# Fitting a nanobody to a Fido domain protein

The target was a Fido domain-containing protein from Coriobacteriia. The site was a mostly helical surface where nonpolar side chains lay alongside a few charged ones.

Target sequence: MMAATRQSARPFPPLMLDDASSLEAMAGAVMRLHNTLLTIGRCYTTDAAGDRAMLELGRIESVLAGAFCTIYGQSPAYRFTDIFDQVVYVAKHMVKDHIFEDGNKRTSLVFALSVLRFASTPVVLSDSPEPKDNQYYAWIQDLVARRRTLDDLANELRCHCIVSSDDASHV

Starting nanobody: QVQLVESGGGLVQPRGSLRLSCAASGFPLFFLDVSWYRQAPGKEREMVSTILWLDGSTNYSDSVKGRFTISRDNAKNTVYLHMNSLKPEDTAVYYCNARGLRTNPWGQGTQVTVSS

Co-folded model of the target and the binder:
């Protein structure tokens, strides 16, 4: 329990979810999220769920394994400073791999934010109807266009987390 | 591998309360849509309540709305059904179901009996 871990725990540790069922659950969640965003965005796909859905799931599972599994004996705690670094990795690779025909940026962003909610470290950015004032839009655009470093993007998430690091060390 | 286990059923008096638990092993429920269903003897299984993974939004059947509350505890990997103001017509086996895996697993059920 996070409230009970005060000594050697870092404030916002990366997640480790390295079993097959956890990866399947997360990958399915990404697929369902993407389908939801396509429906809201009025996008239409005519492709059957068969072979393309399997390919998309495989690519999603590869990204998720890179983020949440032990790789060559190194857990996520060895590869990421904290969960914010970890979700930047997830968002970057989901966008970079062009998993879907459309909606990769929105799907990547929303899923990254959902991982933060799962870990009890929710982030709330300014959500303006004007794109120039919308921090979510800027965050994902800067990630894709490489206008900010990955550290800068992780720091923005840290600065807007509604759970302080002081609370994580308290008991 | 993937298991859902319901618990918390029992015999209760009318207007009483119970809390059912649906605990998962082998995967985090957070990323799945979870529903409670119930089946009374001689009747078809019916939806009671659902909690959606993405935003935590909830739905209830008309027969339980205002009396039952579904909730999720991520730390315990458990979904609850808080049942208040119980009536004899709530007597049934209650099942949880998780959607978003290939199998979409069900639990084995927990009996709720509301006696007169």
């Amino acid at each position: 329990m996070m409230a009970a871990t005060r000594q050697s725990a870092r404030p916002f540790p990366p997640l480790m979810l390295d079993d097959a069922s956890s990866l399947e659950a997360m990958a399915g969640a990404v697929m369902r999220l993407h389908n939801t965003l396509l429906t809201i965005g009025r996008c239409y796909t005519t492709d059957a769920a068969g072979d393309r859905a399997m390919l998309e799931l495989g690519r999603i599972e590869s990204v998720l394994a890179g983020a949440f599994c032990t790789i060559y004996g190194q857990s996520p705690a060895y590869r990421f400073t904290d969960i914010f670094d970890q979700v930047v990795y997830v968002a970057k690779h989901m966008v970079k791999d062009h998993i879907f025909e459309d909606g990769n940026k929105r799907t990547s962003l929303v899923f990254a934010l959902s991982v933060l909610r799962f870990a009890s470290t929710p982030v709330v950015l300014s959500d303006s109807p004007e794109p120039k004032d919308n921090q979510y839009y800027a965050w994902i655009q800067d990630l894709v266009a490489r206008r900010r470093t990955l550290d800068d993007l992780a720091n923005e998430l840290r600065c807007h987390c509604i759970v302080s690091s002081d609370d994580a060390s308290h008991v | 591998q993937v298991q859902l286990v319901e618990s918390g059923g029992g015999l209760v008096q009318p207007r009483g309360s119970l809390r059912l638990s649906c605990a998962a092993s082998g995967f985090p429920l957070f990323f799945l849509d979870v529903s409670w269903y119930r089946q009374a003897p001689g009747k078809e299984r019916e939806m009671v309540s659902t909690i959606l993974w993405l935003d935590g939004s909830t739905n209830y059947s008309d027969s339980v709305k205002g009396r039952f509350t579904i909730s999720r505890d991520n730390a315990k990997n458990t979904v609850y059904l808080h049942m208040n103001s119980l009536k004899p017509e709530d007597t049934a086996v209650y099942y949880c179901n998780a959607r978003g895996l290939r199998t979409n697993p069900w639990g084995q059920g927990t009996q709720v009996t509301v006696s007169s």

Residues are numbered sequentially along each chain, without an antibody scheme. Every structure and outcome here came from computational prediction, with nothing measured in an assay.

At the start, the nanobody's CDR1 loop set Phe27, Pro28, Phe30, Phe31 and Leu32 against the target. CDR2 added Trp53 and Leu54 near target Leu33, and CDR3 placed Leu101 and Arg102 by target Glu24. Each round mutated the best design so far and was compared with it.

## Round 1: Pro28Met

With Pro28Met in CDR1, the modelled interaction got stronger. Proline had rested against target Ser22 and Phe118. Methionine kept both, reached Leu17 and formed a backbone hydrogen bond with Ser22, so a longer side chain and a freer backbone probably suited this spot. Target Phe118 also traded contact with binder Phe31 for the framework's Asn74. Met28 was carried forward.

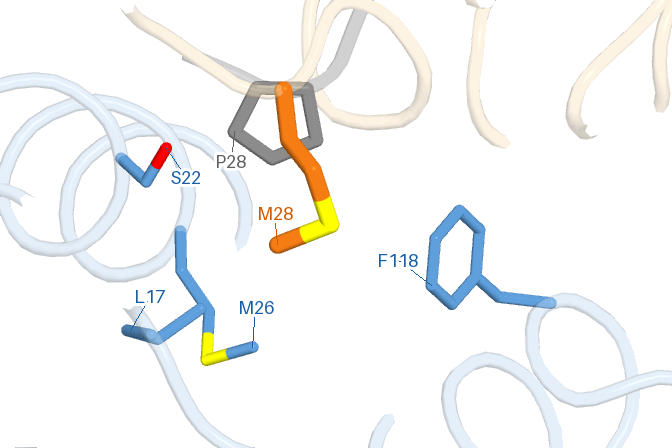
Pro28Met beside target Leu17, Ser22 and Phe118, with the old side chain gray, the new one orange and target residues blue. Here and below, any dashes link polar atoms that lie close in one sampled model; the description keeps to bonds found in a majority of the models.

## Round 2: Phe31Thr and Asp33Glu

Together, Phe31Thr and Asp33Glu scored far below the best design so far. Phe31 had nestled among target Ala25, Met26, Ala29 and Phe111, with a backbone hydrogen bond to Arg32, while Asp33 had no consistent partner. The variant could not be placed reliably. Replacing a large ring with small, polar threonine was the likelier cause, though the mutations were not separated.

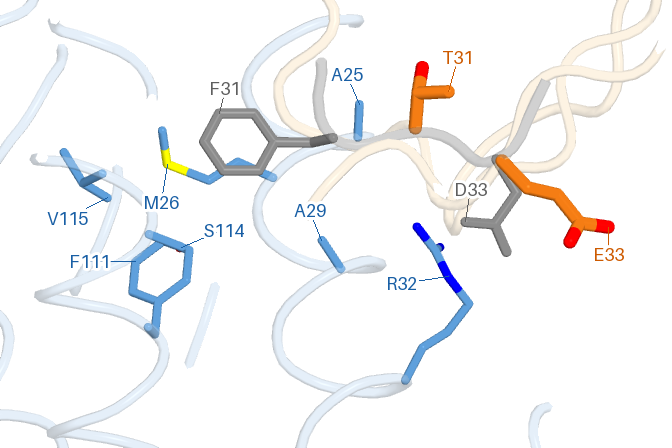
Phe31Thr and Asp33Glu, laid onto the earlier pose, near target Ala25, Met26, Ala29, Arg32 and Phe111.

## Round 3: Leu101Ala

Leu101Ala, in CDR3, was computed to be strongly unfavorable. Leucine had covered target Glu24 and Ala25, whereas alanine only grazed Arg32. Binder Phe31 also lost Ala25, and Arg102 lost its backbone hydrogen bond to Glu24. Leucine's bulk apparently helped seat its neighbors too.

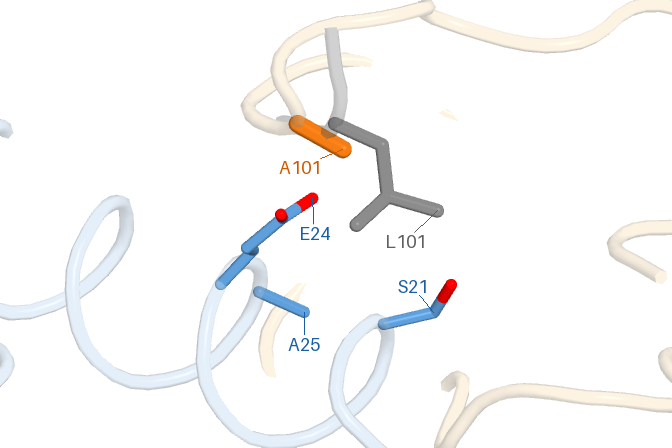
Leu101Ala near target Ser21, Glu24 and Ala25.

## Round 4: Phe27Leu and Asp55Asn

Phe27Leu with Asp55Asn scored above the best design so far, and both were kept. Leucine lay against target Ser21 as phenylalanine had, and uncharged asparagine brushed target Arg117 as lightly as aspartate had. The contacts did not explain the gain or show which mutation supplied it.

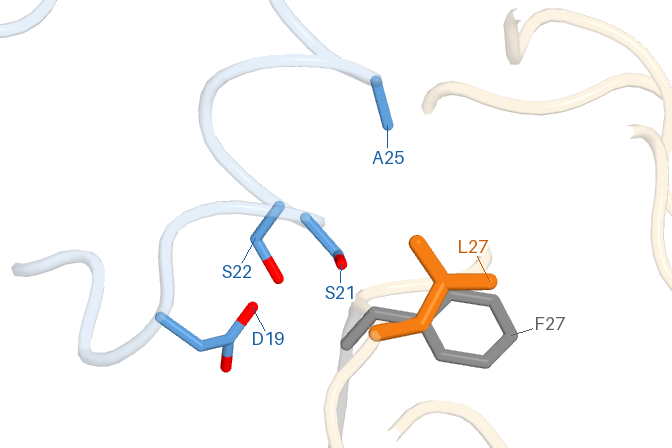
Phe27Leu beside target Asp19, Ser21, Ser22 and Ala25.

## Round 5: Leu27Phe and Leu32Ala

The modelled interaction got weaker with Leu27Phe and Leu32Ala. Position 27 still met target Ser21, but shortening Leu32 gave up target Ala25 for a glancing contact with Arg32, and binder Phe31 lost target Phe111. Binder Met28 settled against Ser22 and Asp33 gained a salt bridge to target Arg32, without making up the difference. Lost nonpolar contact was a plausible cause, although the restored phenylalanine could have contributed.

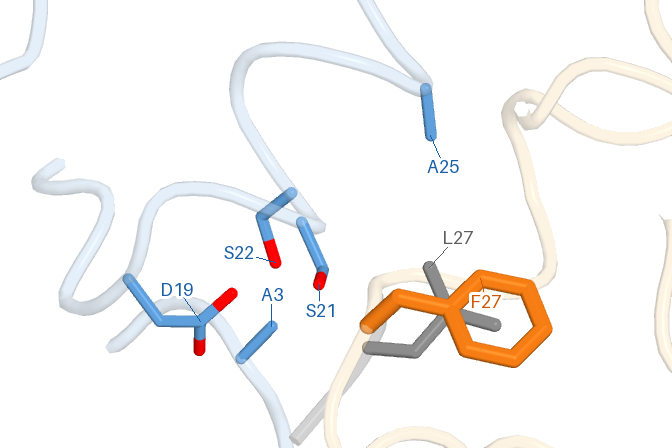
Leu27Phe beside target Asp19, Ser21, Ser22 and Ala25.

## Round 6: Trp53Phe

Trp53Phe, in CDR2, scored about level with the best design so far and was not kept. The smaller ring held target Ala29 and exchanged Leu33 for Ser114. Binder Leu54 shifted from Leu33 to Thr36, while the Met28 contact and Asp33 salt bridge of the previous round reappeared. Either aromatic ring seemed adequate here.

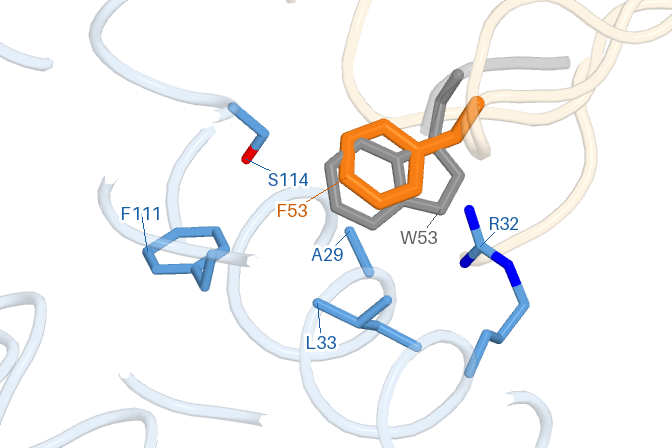
Trp53Phe among target Ala29, Leu33, Phe111 and Ser114.

## Round 7: Met28Leu, Trp53Phe, Leu54Ile and Leu101Ile

The combination of Met28Leu, Trp53Phe, Leu54Ile and Leu101Ile was computed to be favorable, and all four were carried forward. Leu28 gave up target Leu17 but lay against Ser22 and Phe118, retaining the backbone hydrogen bond. Phe53 again met Ala29 and Ser114, Ile54 spanned both Leu33 and Thr36, and Ile101 held Glu24 and Ala25.

Elsewhere, binder Phe30 gained target Ser114, Phe31 regained Phe118, and Asp33 paired with Arg32. Modest reshaping of nonpolar side chains seemed to improve the overall fit, but no single mutation could be credited.

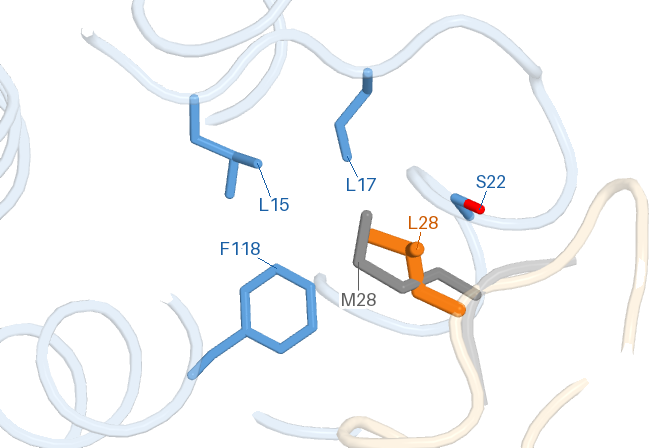
Met28Leu near target Leu15, Leu17, Ser22 and Phe118.

## Round 8: Phe31Pro

Phe31Pro made the modelled interaction much weaker. Phenylalanine had filled the space among target Ala25, Met26, Ala29, Phe111 and Phe118, and with proline no dependable binding arrangement emerged. This single change implicated position 31 directly, although proline could have distorted the loop as well as emptying that space.

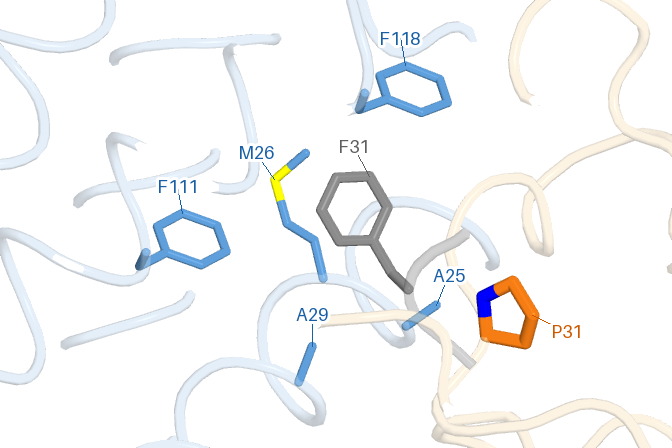
Phe31Pro, laid onto the earlier pose, among target Ala25, Met26, Ala29, Phe111 and Phe118.

## Round 9: Leu27Met, Phe31Leu, Ile101Val and Arg102Tyr

A variant carrying Leu27Met, Phe31Leu, Ile101Val and Arg102Tyr scored far below the best design so far. The original residues had engaged target Ser21, the nonpolar patch around Met26, and Glu24 and Ala25. Their replacements left the complex uncertain. Leucine may have been too small to replace the ring at 31, but shrinking 101 or removing arginine could also have mattered.

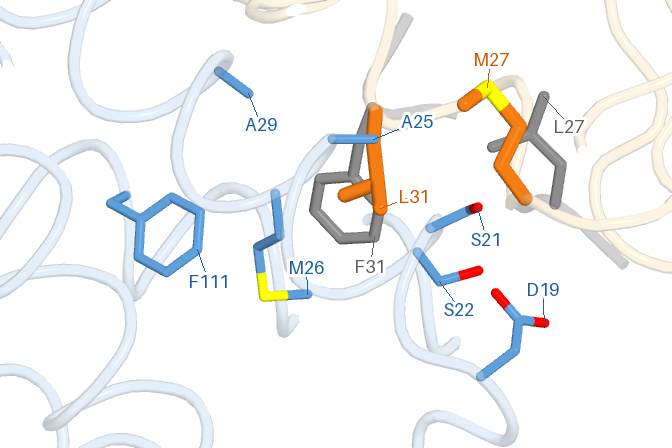
Phe31Leu and Leu27Met near target Ser21, Ala25, Met26, Ala29 and Phe111.

## Round 10: Gly26Lys

Gly26Lys left the modelled interaction essentially unchanged. Glycine had skimmed target Asp19, Ser21 and Ser22, and lysine leaned on Asp19 without forming a salt bridge. A contact at this probably exposed edge seemed worth little, and glycine stayed.

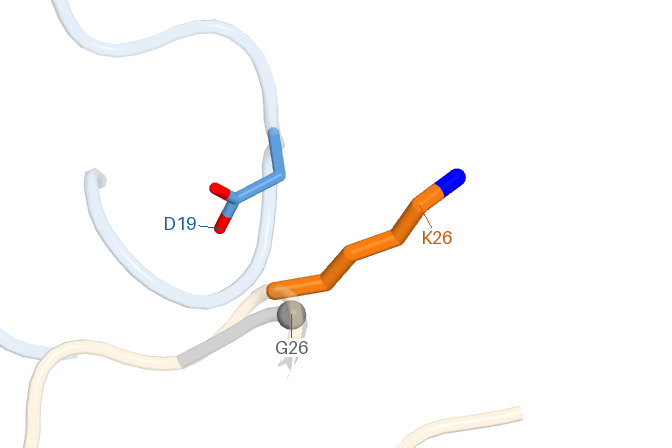
Gly26Lys beside target Asp19.

## Round 11: Phe53Pro and Arg102Phe

Pairing Phe53Pro with Arg102Phe was computed to be highly unfavorable. Phe53 had lain against target Ala29 and Ser114, and Arg102 had made the backbone hydrogen bond with Glu24. The prediction no longer settled on a convincing complex. Proline might have bent CDR2, and phenylalanine removed a positive charge near an acidic residue, so either could have been responsible.

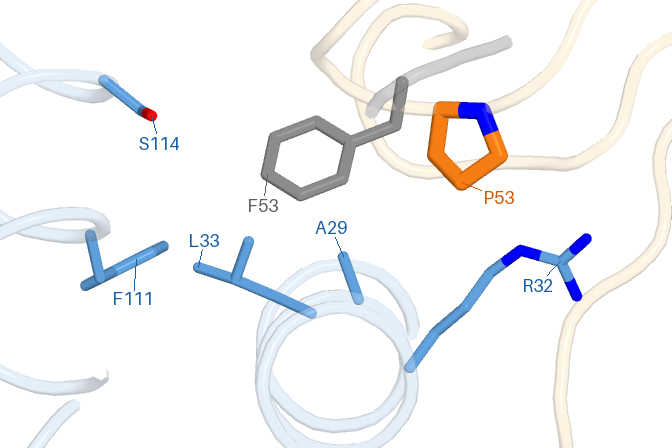
Phe53Pro near target Ala29, Leu33, Phe111 and Ser114.

## Round 12: Gly26Ser, Leu28Gln, Phe30Val and Arg102Tyr

With Gly26Ser, Leu28Gln, Phe30Val and Arg102Tyr, the modelled interaction became far weaker. Gly26 had been peripheral, but Leu28 and Phe30 had both covered target Phe118, and Arg102 had engaged Glu24. No trustworthy placement remained. Polar glutamine and short valine plausibly served Phe118 poorly, though the loss of arginine again clouded the reading.

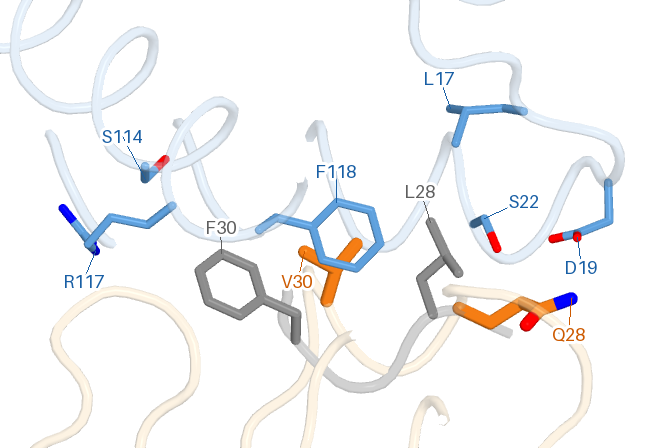
Leu28Gln and Phe30Val, laid onto the earlier pose, near target Ser22, Ser114, Arg117 and Phe118.

## Round 13: Leu28Thr and Ile101Phe

Leu28Thr plus Ile101Phe scored well below the best design so far, a large loss. Threonine kept target Phe118 and the backbone hydrogen bond to Ser22, and added another hydrogen bond there. Phe101, however, left target Glu24 and Ala25 for Gly28, Met31, Ala48 and Leu57, and binder Arg102 lost its bond to Glu24. That displacement suggested the ring fitted isoleucine's place poorly, without clearing threonine of blame.

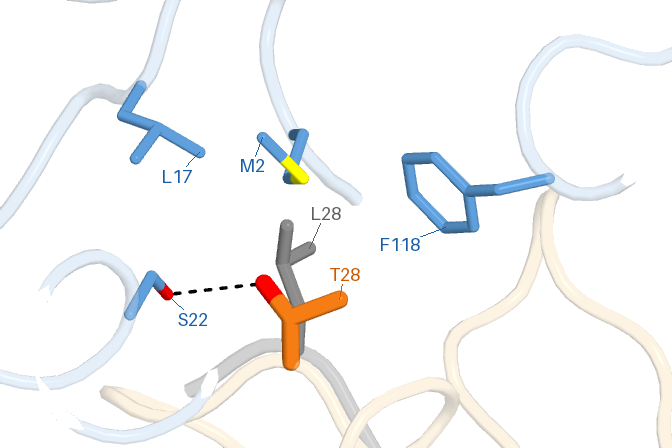
Leu28Thr near target Leu17, Ser22 and Phe118.

## Round 14: Gly26His and Ile54Val

Gly26His and Ile54Val together were computed to be roughly neutral, and neither was kept. Histidine rested on target Asp19, as lysine had. Valine preserved isoleucine's contacts with target Leu33 and Thr36, and binder Phe53 picked up Phe111. A smaller branched side chain appeared sufficient at 54.

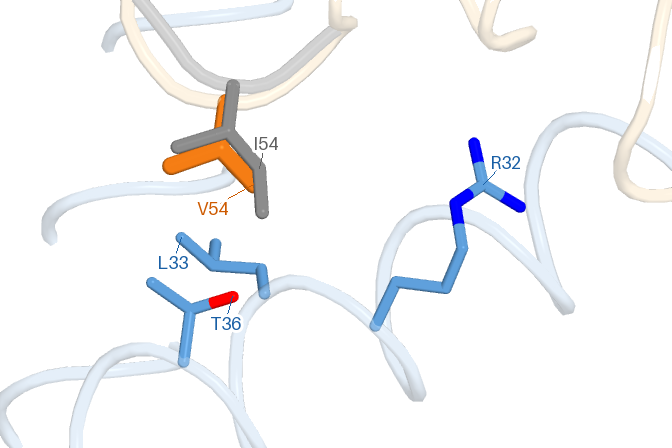
Ile54Val beside target Arg32, Leu33 and Thr36.

## Round 15: Gly100Thr

Gly100Thr, in CDR3, was computed to be unfavorable. Glycine had lightly touched target Glu24, Ala25 and Arg32, while threonine brushed only Glu24. Binder Ile101 traded target Ala25 for Leu57, and Phe30 lost Ser114. Arg102 gained contact with Glu24 and a salt bridge to Glu61, but these did not compensate. Glycine's small size or flexibility probably helped the loop sit close.

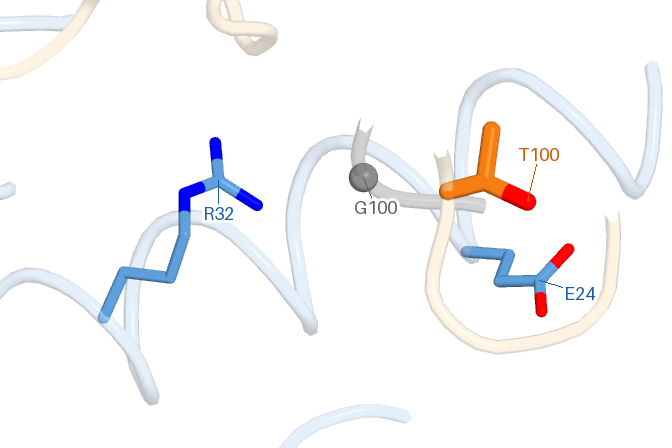
Gly100Thr near target Glu24 and Arg32.

## What this target wants

The best design overall came from round 7 and scored far above the start, with a confidently predicted interface. It carried Phe27Leu, Pro28Leu, Trp53Phe, Leu54Ile, Asp55Asn and Leu101Ile.

Final nanobody: QVQLVESGGGLVQPRGSLRLSCAASGLLLFFLDVSWYRQAPGKEREMVSTILFINGSTNYSDSVKGRFTISRDNAKNTVYLHMNSLKPEDTAVYYCNARGIRTNPWGQGTQVTVSS

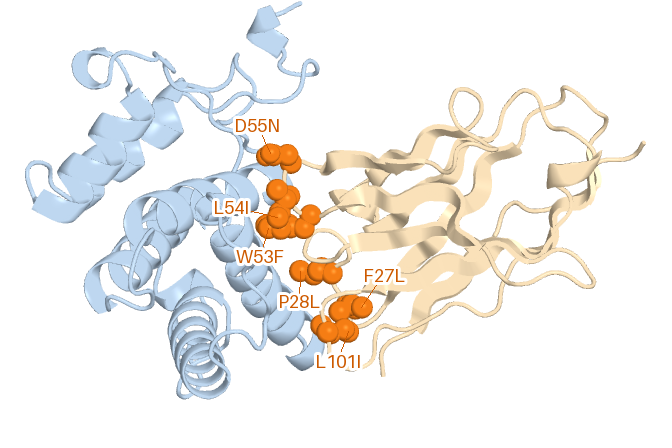
The whole final complex, with the target pale blue, the binder pale orange and side chains that differ from the start as orange spheres.

The predictions favored a broad nonpolar face centered on binder Phe31, set among target Ala25, Met26, Ala29, Phe111 and Phe118. Around it, they favored leucine or methionine at 28 by target Ser22 and Phe118, and leucine or isoleucine at 101 over Glu24 and Ala25. CDR2 accepted either tested aromatic at 53 and a branched nonpolar residue at 54, while position 26 tolerated larger polar side chains without benefit.

Gly100 was worth keeping. So, on evidence from combined mutations only, were Leu27, Phe30, Leu32 and Arg102. Asp33 supplied a salt bridge to target Arg32, but its own value was never isolated.

The clearest changes to avoid were proline at 31, alanine at 101 and threonine at 100, and every variant lacking Phe31 or Arg102 fared badly. In these predictions, extra hydrogen bonds and salt bridges did not rescue designs whose nonpolar contacts had slipped.